The target is a putative hydrolase from Streptomyces.

Target sequence: MRLVGAFAARHAGHPGLPEVLAAFQAIPTISDDAQMTAVARGLFPAYFADYWGREEEFAPLRASVRAGHISGLDEALSPLVIDDRADLGSLTVPTLVVVGRHDVICGVRWAEELHRLIPGSELLILENSGHFGHIEEPETFSRAVTRFVIAANSLAD

Starting minibinder sequence: MKLSELAADSNVYAIFPAADMVYAIIRKKDDGTYRLVSIRRDGDTLSVEVRDVADTLDEILRALS

Predicted complex (target, then binder):
């Protein structure tokens, strides 16, 4: 809800924005797979930091989305429910938490909370990504994970 | 399962959102394999599903892209 407002403000005046906002408003009215597919395709730009600036790259993915491809679309606005704060505090293995700066689905606050609760974790915010940072910034994502794994293995030795 | 149980047999290297759930890249302590897993809450515990298994981190990273 608040995160959708941030998306709308970032793209104010863009001719594609009304379709995205209409798709968000249609979520409660979905009653079959065809409607689910239409809503998923309408929402698709909101999953990215800059869908329209990279539309040639992402439009084939948008066109391929079907009701079954994002099986929890009605849950797409529900962040991850790892909800046992005591259990998070017991996670002492090396852990990297990654989130896109512009993720309006989970949001940076979700990742910040995980980072606060997992002792010794690192937080990576991908500055040019939304919900699919491993697709939007694949080289940055892969380098960060690789660096983290190398460092974590060195400490364990 | 609990998160502490996952951590007992695996290093949990990355936790990140994807689609309608959370993914993690882990490495099993007993056999050294890397795994992409999806994690969702199941009542008081976590449901962990293995999405991919590979001998190298690079193979897991390529599977994501």

All structures here are computed, so every effect on binding is a prediction rather than a measurement.

The first candidate is A14→L, in the binder's first strand, where the alanine only grazes the target's L96 and V145. The model says this greatly weakens the interface. It finds no reliable placement for the binder, leaving no contacts to explain the loss, and the starting sequence remains the working design.

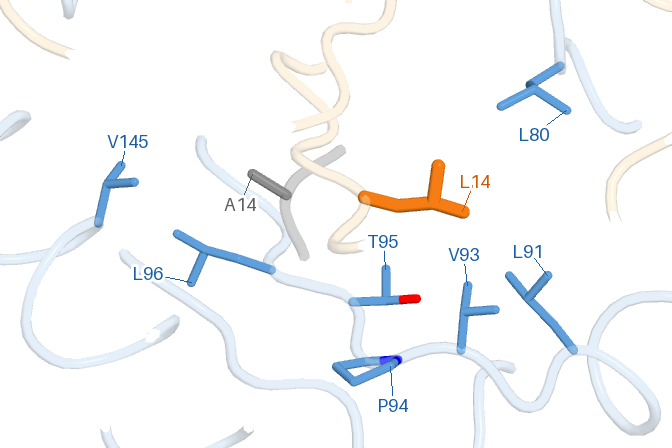
A14→L near target L96 and V145, with the old side chain in gray, the new one in orange and target residues in blue. Each close-up shows one of several predicted models, with close polar atoms joined by dashes; some don't hold up in repeat predictions, and the text doesn't count them.

Next come K2→N, P17→Y and L64→V. The binder's K2 brushes target D87, P17 rests on C106 and W110, and L64, in the second helix, meets H134 and F141. Predicted binding falls below that of the working design. The binder shifts, and Y17 takes over the backbone hydrogen bonds to target L96 and V98 from I15, suggesting that the strand has slipped by two residues. No single mutation can be blamed, and none is kept.

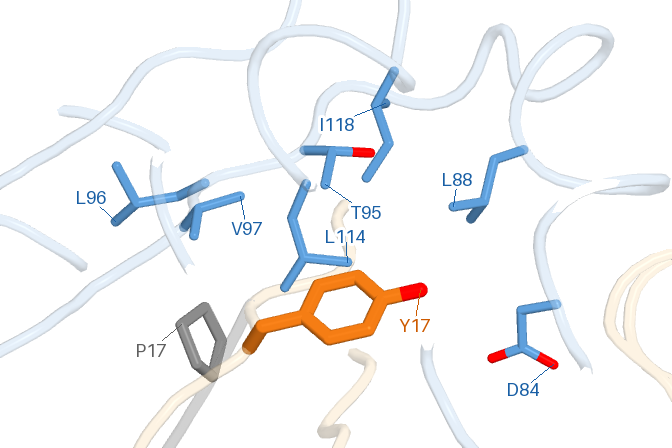
P17→Y near target L96, V97 and L114, with the old binder laid onto the new pose.

N11→Q lengthens a first-strand residue that just reaches target V93. Predicted affinity is about unchanged. The glutamine finds no lasting partner, so the extra methylene seems to offer nothing, and N11 stays.

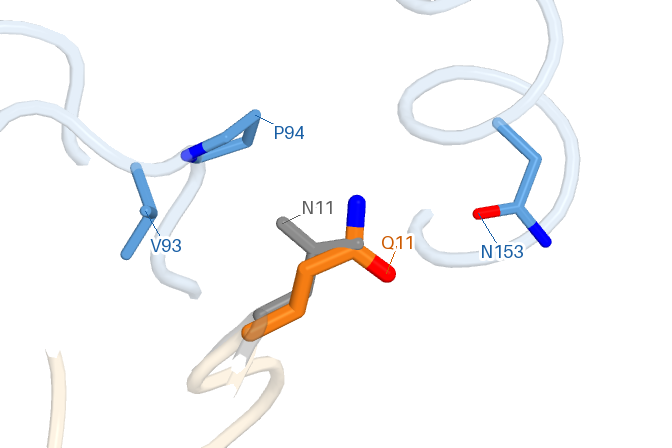
N11→Q beside target V93, P94 and N153.

Y13→V replaces a tyrosine that pairs its backbone with target L96, lies against V149 and A152, and hydrogen-bonds to N153. This seems to help predicted binding greatly. V13 sits against target V93 and T95 and pairs with both P94 and L96, while the binder's V12 gains F148 and its N11 bonds to N153. I infer that this stretch has reseated along the target's strand, which may matter more than the valine itself. This becomes the working design.

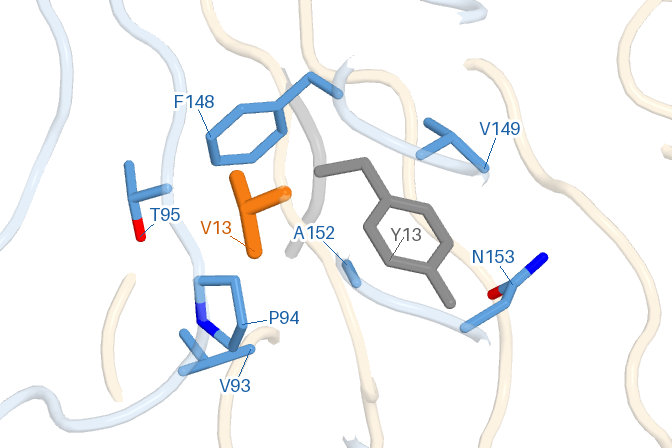
Y13→V among target V93, T95, V149 and N153.

The next candidate combines K2→G, S10→K and V13→I. The binder's K2 now forms salt bridges with target D84 and D87, S10 skims V93, and V13 lies on V93 and T95. In this model the binder comes out far worse. Glycine gives up the salt bridges, K10 adds nothing, and I13 keeps the backbone pairing but loses T95. Lost charge pairing may contribute, though it is not tested alone, and all three are dropped.

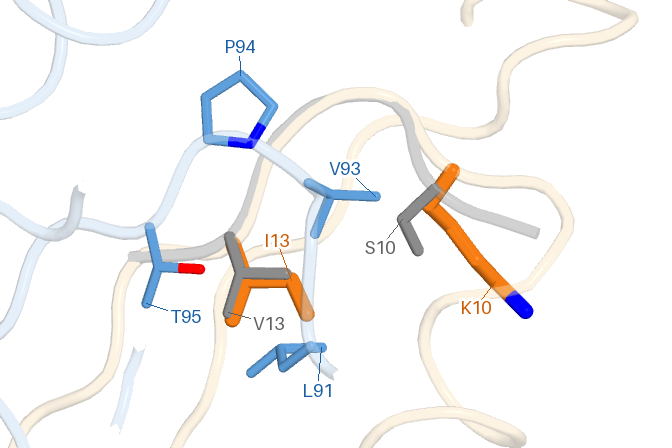
V13→I and S10→K near target L91, V93 and T95.

A14→L is now tried alongside V13, where the alanine touches target L96. The model says the interface is much weaker. L14 reaches L96, V145, F148 and V149, a good chemical match, but the binder's F16 loses H134 and its L61 loses S142. Making room for leucine may disturb the neighboring packing in this background. A14 stays.

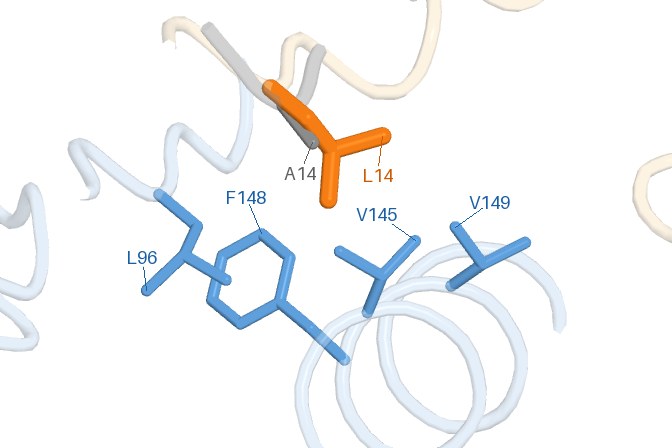
A14→L facing target L96, V145, F148 and V149.

V12→F, A14→L and P17→L all alter the first strand. V12 contacts target F148, V149 and A152, A14 contacts L96, and P17 nestles among V99, C106, W110 and H131. The predicted result is a large loss against the working design. F12 adds P94 and L14 adds V145, but L17 loses H131, and the binder's F16 again leaves H134. Three larger side chains may crowd the strand, and the set is discarded.

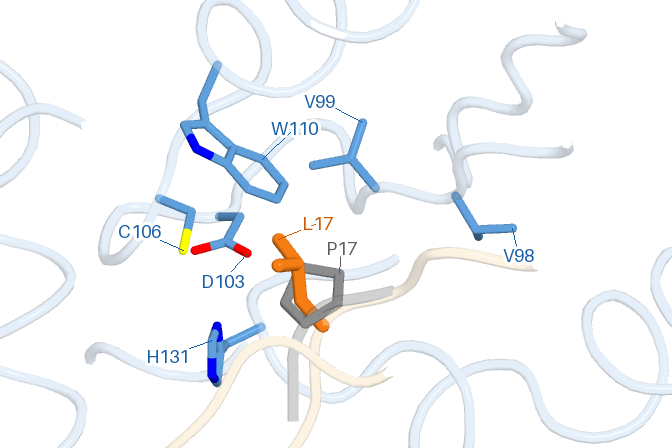
P17→L near target V99, C106, W110 and H131.

K2→H, A18→Y and A19→W follow. K2 has its salt bridges to target D84 and D87, A18 makes a backbone hydrogen bond to H131, and A19, in the following loop, lightly touches H69, S71 and F132. Predicted affinity stays about level. Y18 meets target F132 and H134, and W19 spreads over F44, Y47, V65, H69, I70 and F132. However, H2 forms no salt bridge, and the binder's N11 loses N153. Gains and losses may cancel, and the working design stands.

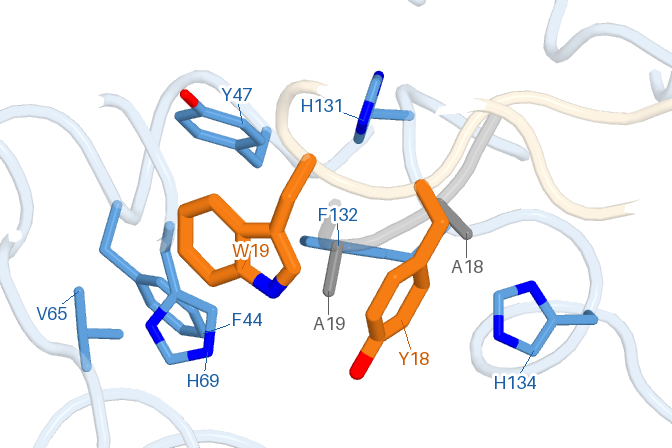
A19→W and A18→Y near target F44, Y47, H69, F132 and H134.

Next are V12→Q, I15→P and D20→N. V12 lies against target F148, V149 and A152, I15 pairs its backbone with L96 and V98, and D20 hovers near G68, H69 and S71. Together they seem to hurt predicted binding badly, and no dependable complex emerges. Proline lacks the amide hydrogen needed for strand pairing, making it my main suspect, though glutamine also suits its hydrophobic surroundings poorly. None is retained.

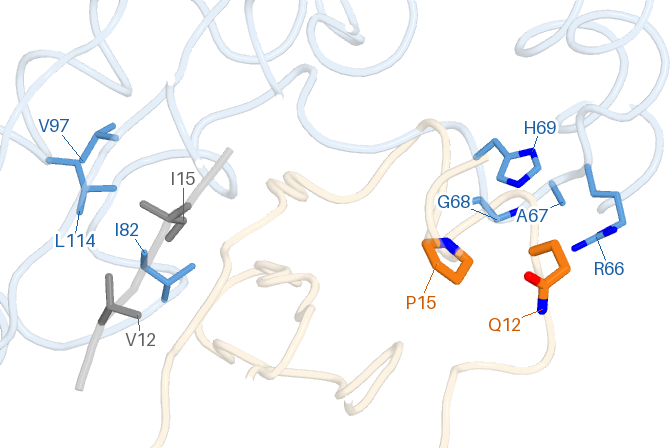
V12→Q and I15→P laid onto the earlier design's pose, with target V97 and L114 among the residues drawn.

V13→F, A14→L and A18→G come together. V13 rests on target V93 and T95, A14 on L96, and A18 bonds through its backbone to H131. In this model the binder is plainly better. F13 and G18 preserve those contacts, L14 reaches L96, V145, F148 and V149, and the binder's L3 and S4 gain backbone hydrogen bonds to D84. Leucine touched the same residues when it failed beside V13, so its contacts alone cannot explain the gain. Perhaps F13 or the flexible G18 lets the strand accommodate it. All three enter the working design.

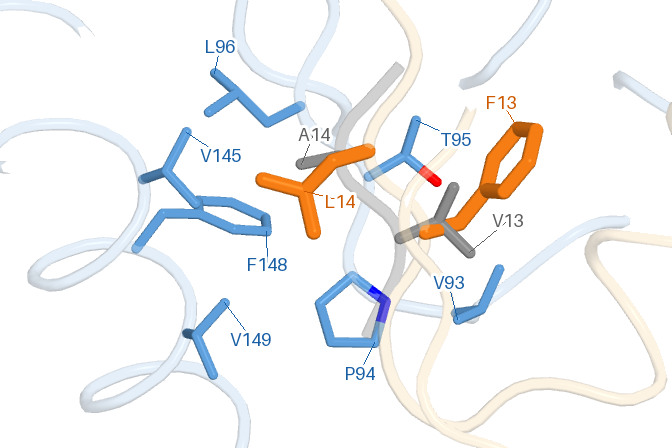
V13→F and A14→L with target V93, T95, L96, V145, F148 and V149.

S4→T changes a first-helix residue that hydrogen-bonds to target D84 and touches D87 and L88. The model leaves the interface about as strong as before. Threonine keeps the hydrogen bonds and adds contact with L91, so either small hydroxyl side chain appears to serve. S4 is retained.

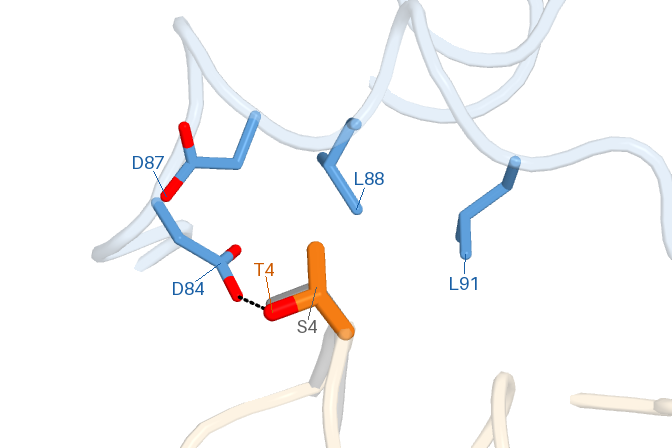
S4→T beside target D84, D87, L88 and L91.

The next candidate carries P17→L, D20→S and V22→P. P17 sits among target V99, C106, W110 and H131, D20 is loosely near G68, H69 and S71, and V22, in the second strand, touches W110. Predicted binding drops far below the working design's. The binder moves, L17 ends up against target F141, and L14 loses F148 and V149, although P22 still meets W110. Removing one proline and inserting another could reshape the hairpin, and these mutations are set aside.

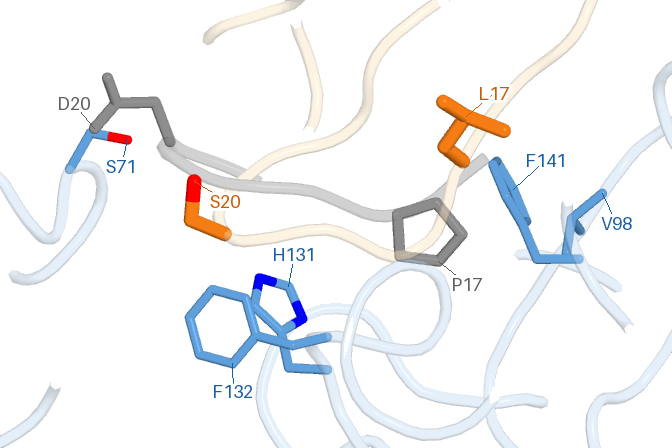
P17→L and D20→S near target H131, F132 and F141, with the old binder laid onto the new pose.

Y23→A removes a second-strand ring that leans on target H134. Predicted affinity falls sharply. Alanine makes no sustained contact, and the binder's residues 2 to 4 lose their hold on D84. The ring probably helps seat the whole binder as well as covering the histidine, so Y23 stays.

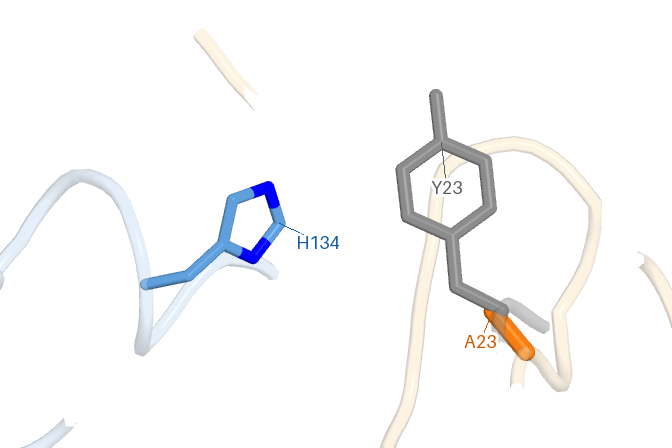
Y23→A opposite target H134.

Y34→E alters the third strand, where the tyrosine contacts target V149 and hydrogen-bonds to N153. This seems very damaging to predicted binding, and the model cannot place the binder with confidence. Glutamate would presumably put a charge beside the valine without replacing the ring's packing, though harm to the binder's own fold is also possible. Y34 is kept.

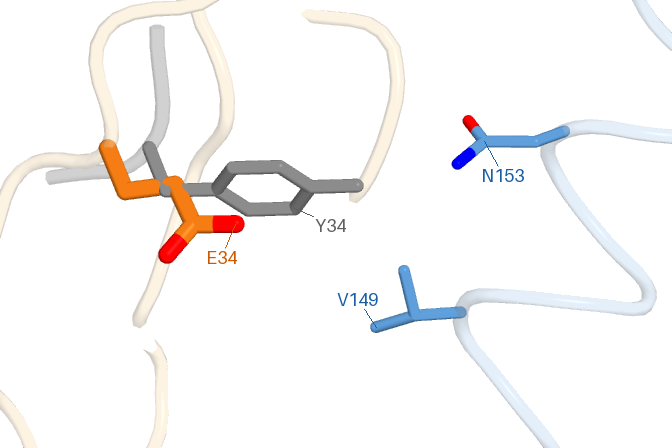
Y34→E near target V149 and N153.

R27→I replaces a second-strand arginine that hydrogen-bonds to target N153. In this model the binder is left far worse. Isoleucine cannot make that bond and finds no stable contact. The binder's K28 picks up N153 instead, but residues 2 to 4 lose D84. A long hydrogen-bond donor at this particular position seems to help set the binder's orientation, and R27 remains.

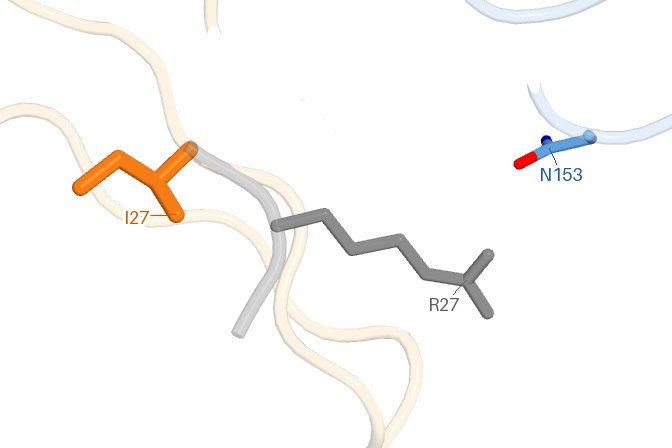
R27→I next to target N153.

P17→Y, D20→V and Y23→D are tried together. P17 contacts target V99, C106, W110 and H131, D20 lies at the fringe near S71, and Y23 contacts H134. The model says the interface weakens greatly. The binder shifts, with Y17 moving to target V98, H134 and F141, and V20 to E75 and C106, while D23 holds nothing. Losing the Y23 ring could be enough, judging by the alanine variant, and the candidate is dropped.

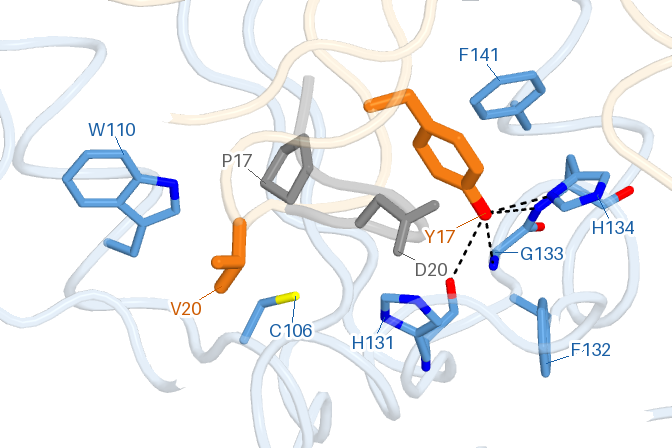
P17→Y and D20→V near target C106, H134 and F141, with the old binder laid onto the new pose.

Then come M21→F, R27→A and R41→K. M21, in the hairpin loop, touches target G72 and L80 and bonds through its backbone to H131, while R27 bonds to N153 and R41, in the third strand, lies against I82. The predicted outcome is a large loss. In the shifted complex F21 moves to target V81, L88 and W110, and both A27 and K41 disengage. This fits a need for arginine at 27, though the other mutations may contribute, and none is kept.

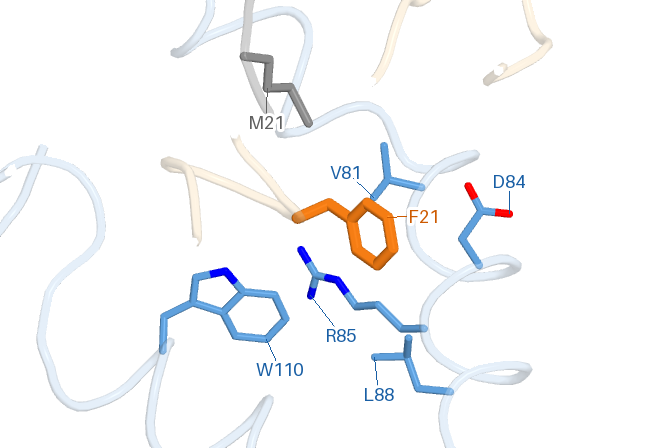
M21→F near target V81, L88 and W110, with the old binder laid onto the new pose.

The best design overall is therefore the one carrying Y13→F, reached by way of valine, with A14→L and A18→G. It is predicted to bind far better than the start, through a confidently modeled interface.

Final sequence: MKLSELAADSNVFLIFPGADMVYAIIRKKDDGTYRLVSIRRDGDTLSVEVRDVADTLDEILRALS

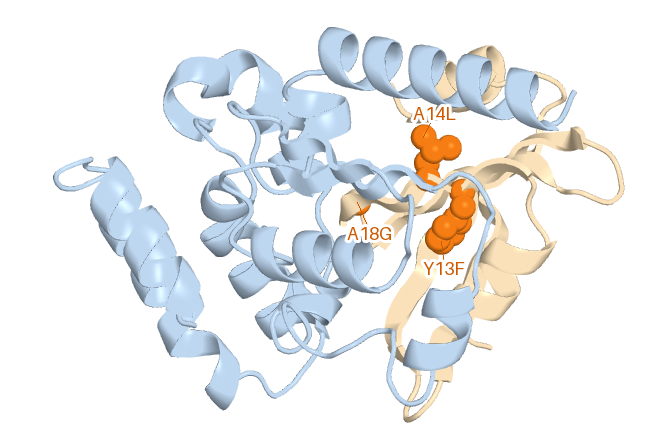
The final complex, with the target in pale blue, the binder in pale orange and side chains that differ from the start as orange spheres.

The predictions favor a binder that extends the target's sheet, with binder positions 13 and 15 pairing to the backbone of P94, L96 and V98. Side chains along this strand should be hydrophobic: V12 against target F148 and A152, valine or phenylalanine at 13 over V93 and T95, I15 toward V97 and W110, and F16 against H134 and F141. Leucine at 14 fills the patch around L96 and V145, but is favored only together with F13 and G18. Proline is the best-supported choice at 17, beside target C106 and W110, although its replacements were never tested alone.

Around that strand, the models favor an aromatic ring at binder position 23 against target H134, tyrosine at 34 for V149 and N153, and arginine at 27 to bond with N153. Serine or threonine at 4 suits target D84, while the binder's L57, L61 and L64 cover the surface from H134 to V149. They argue against stripping away Y23, Y34 or R27 and, less directly, against proline within the paired strand. Nor do they reward bulk for its own sake, since several candidates gain contacts with no improvement in predicted binding.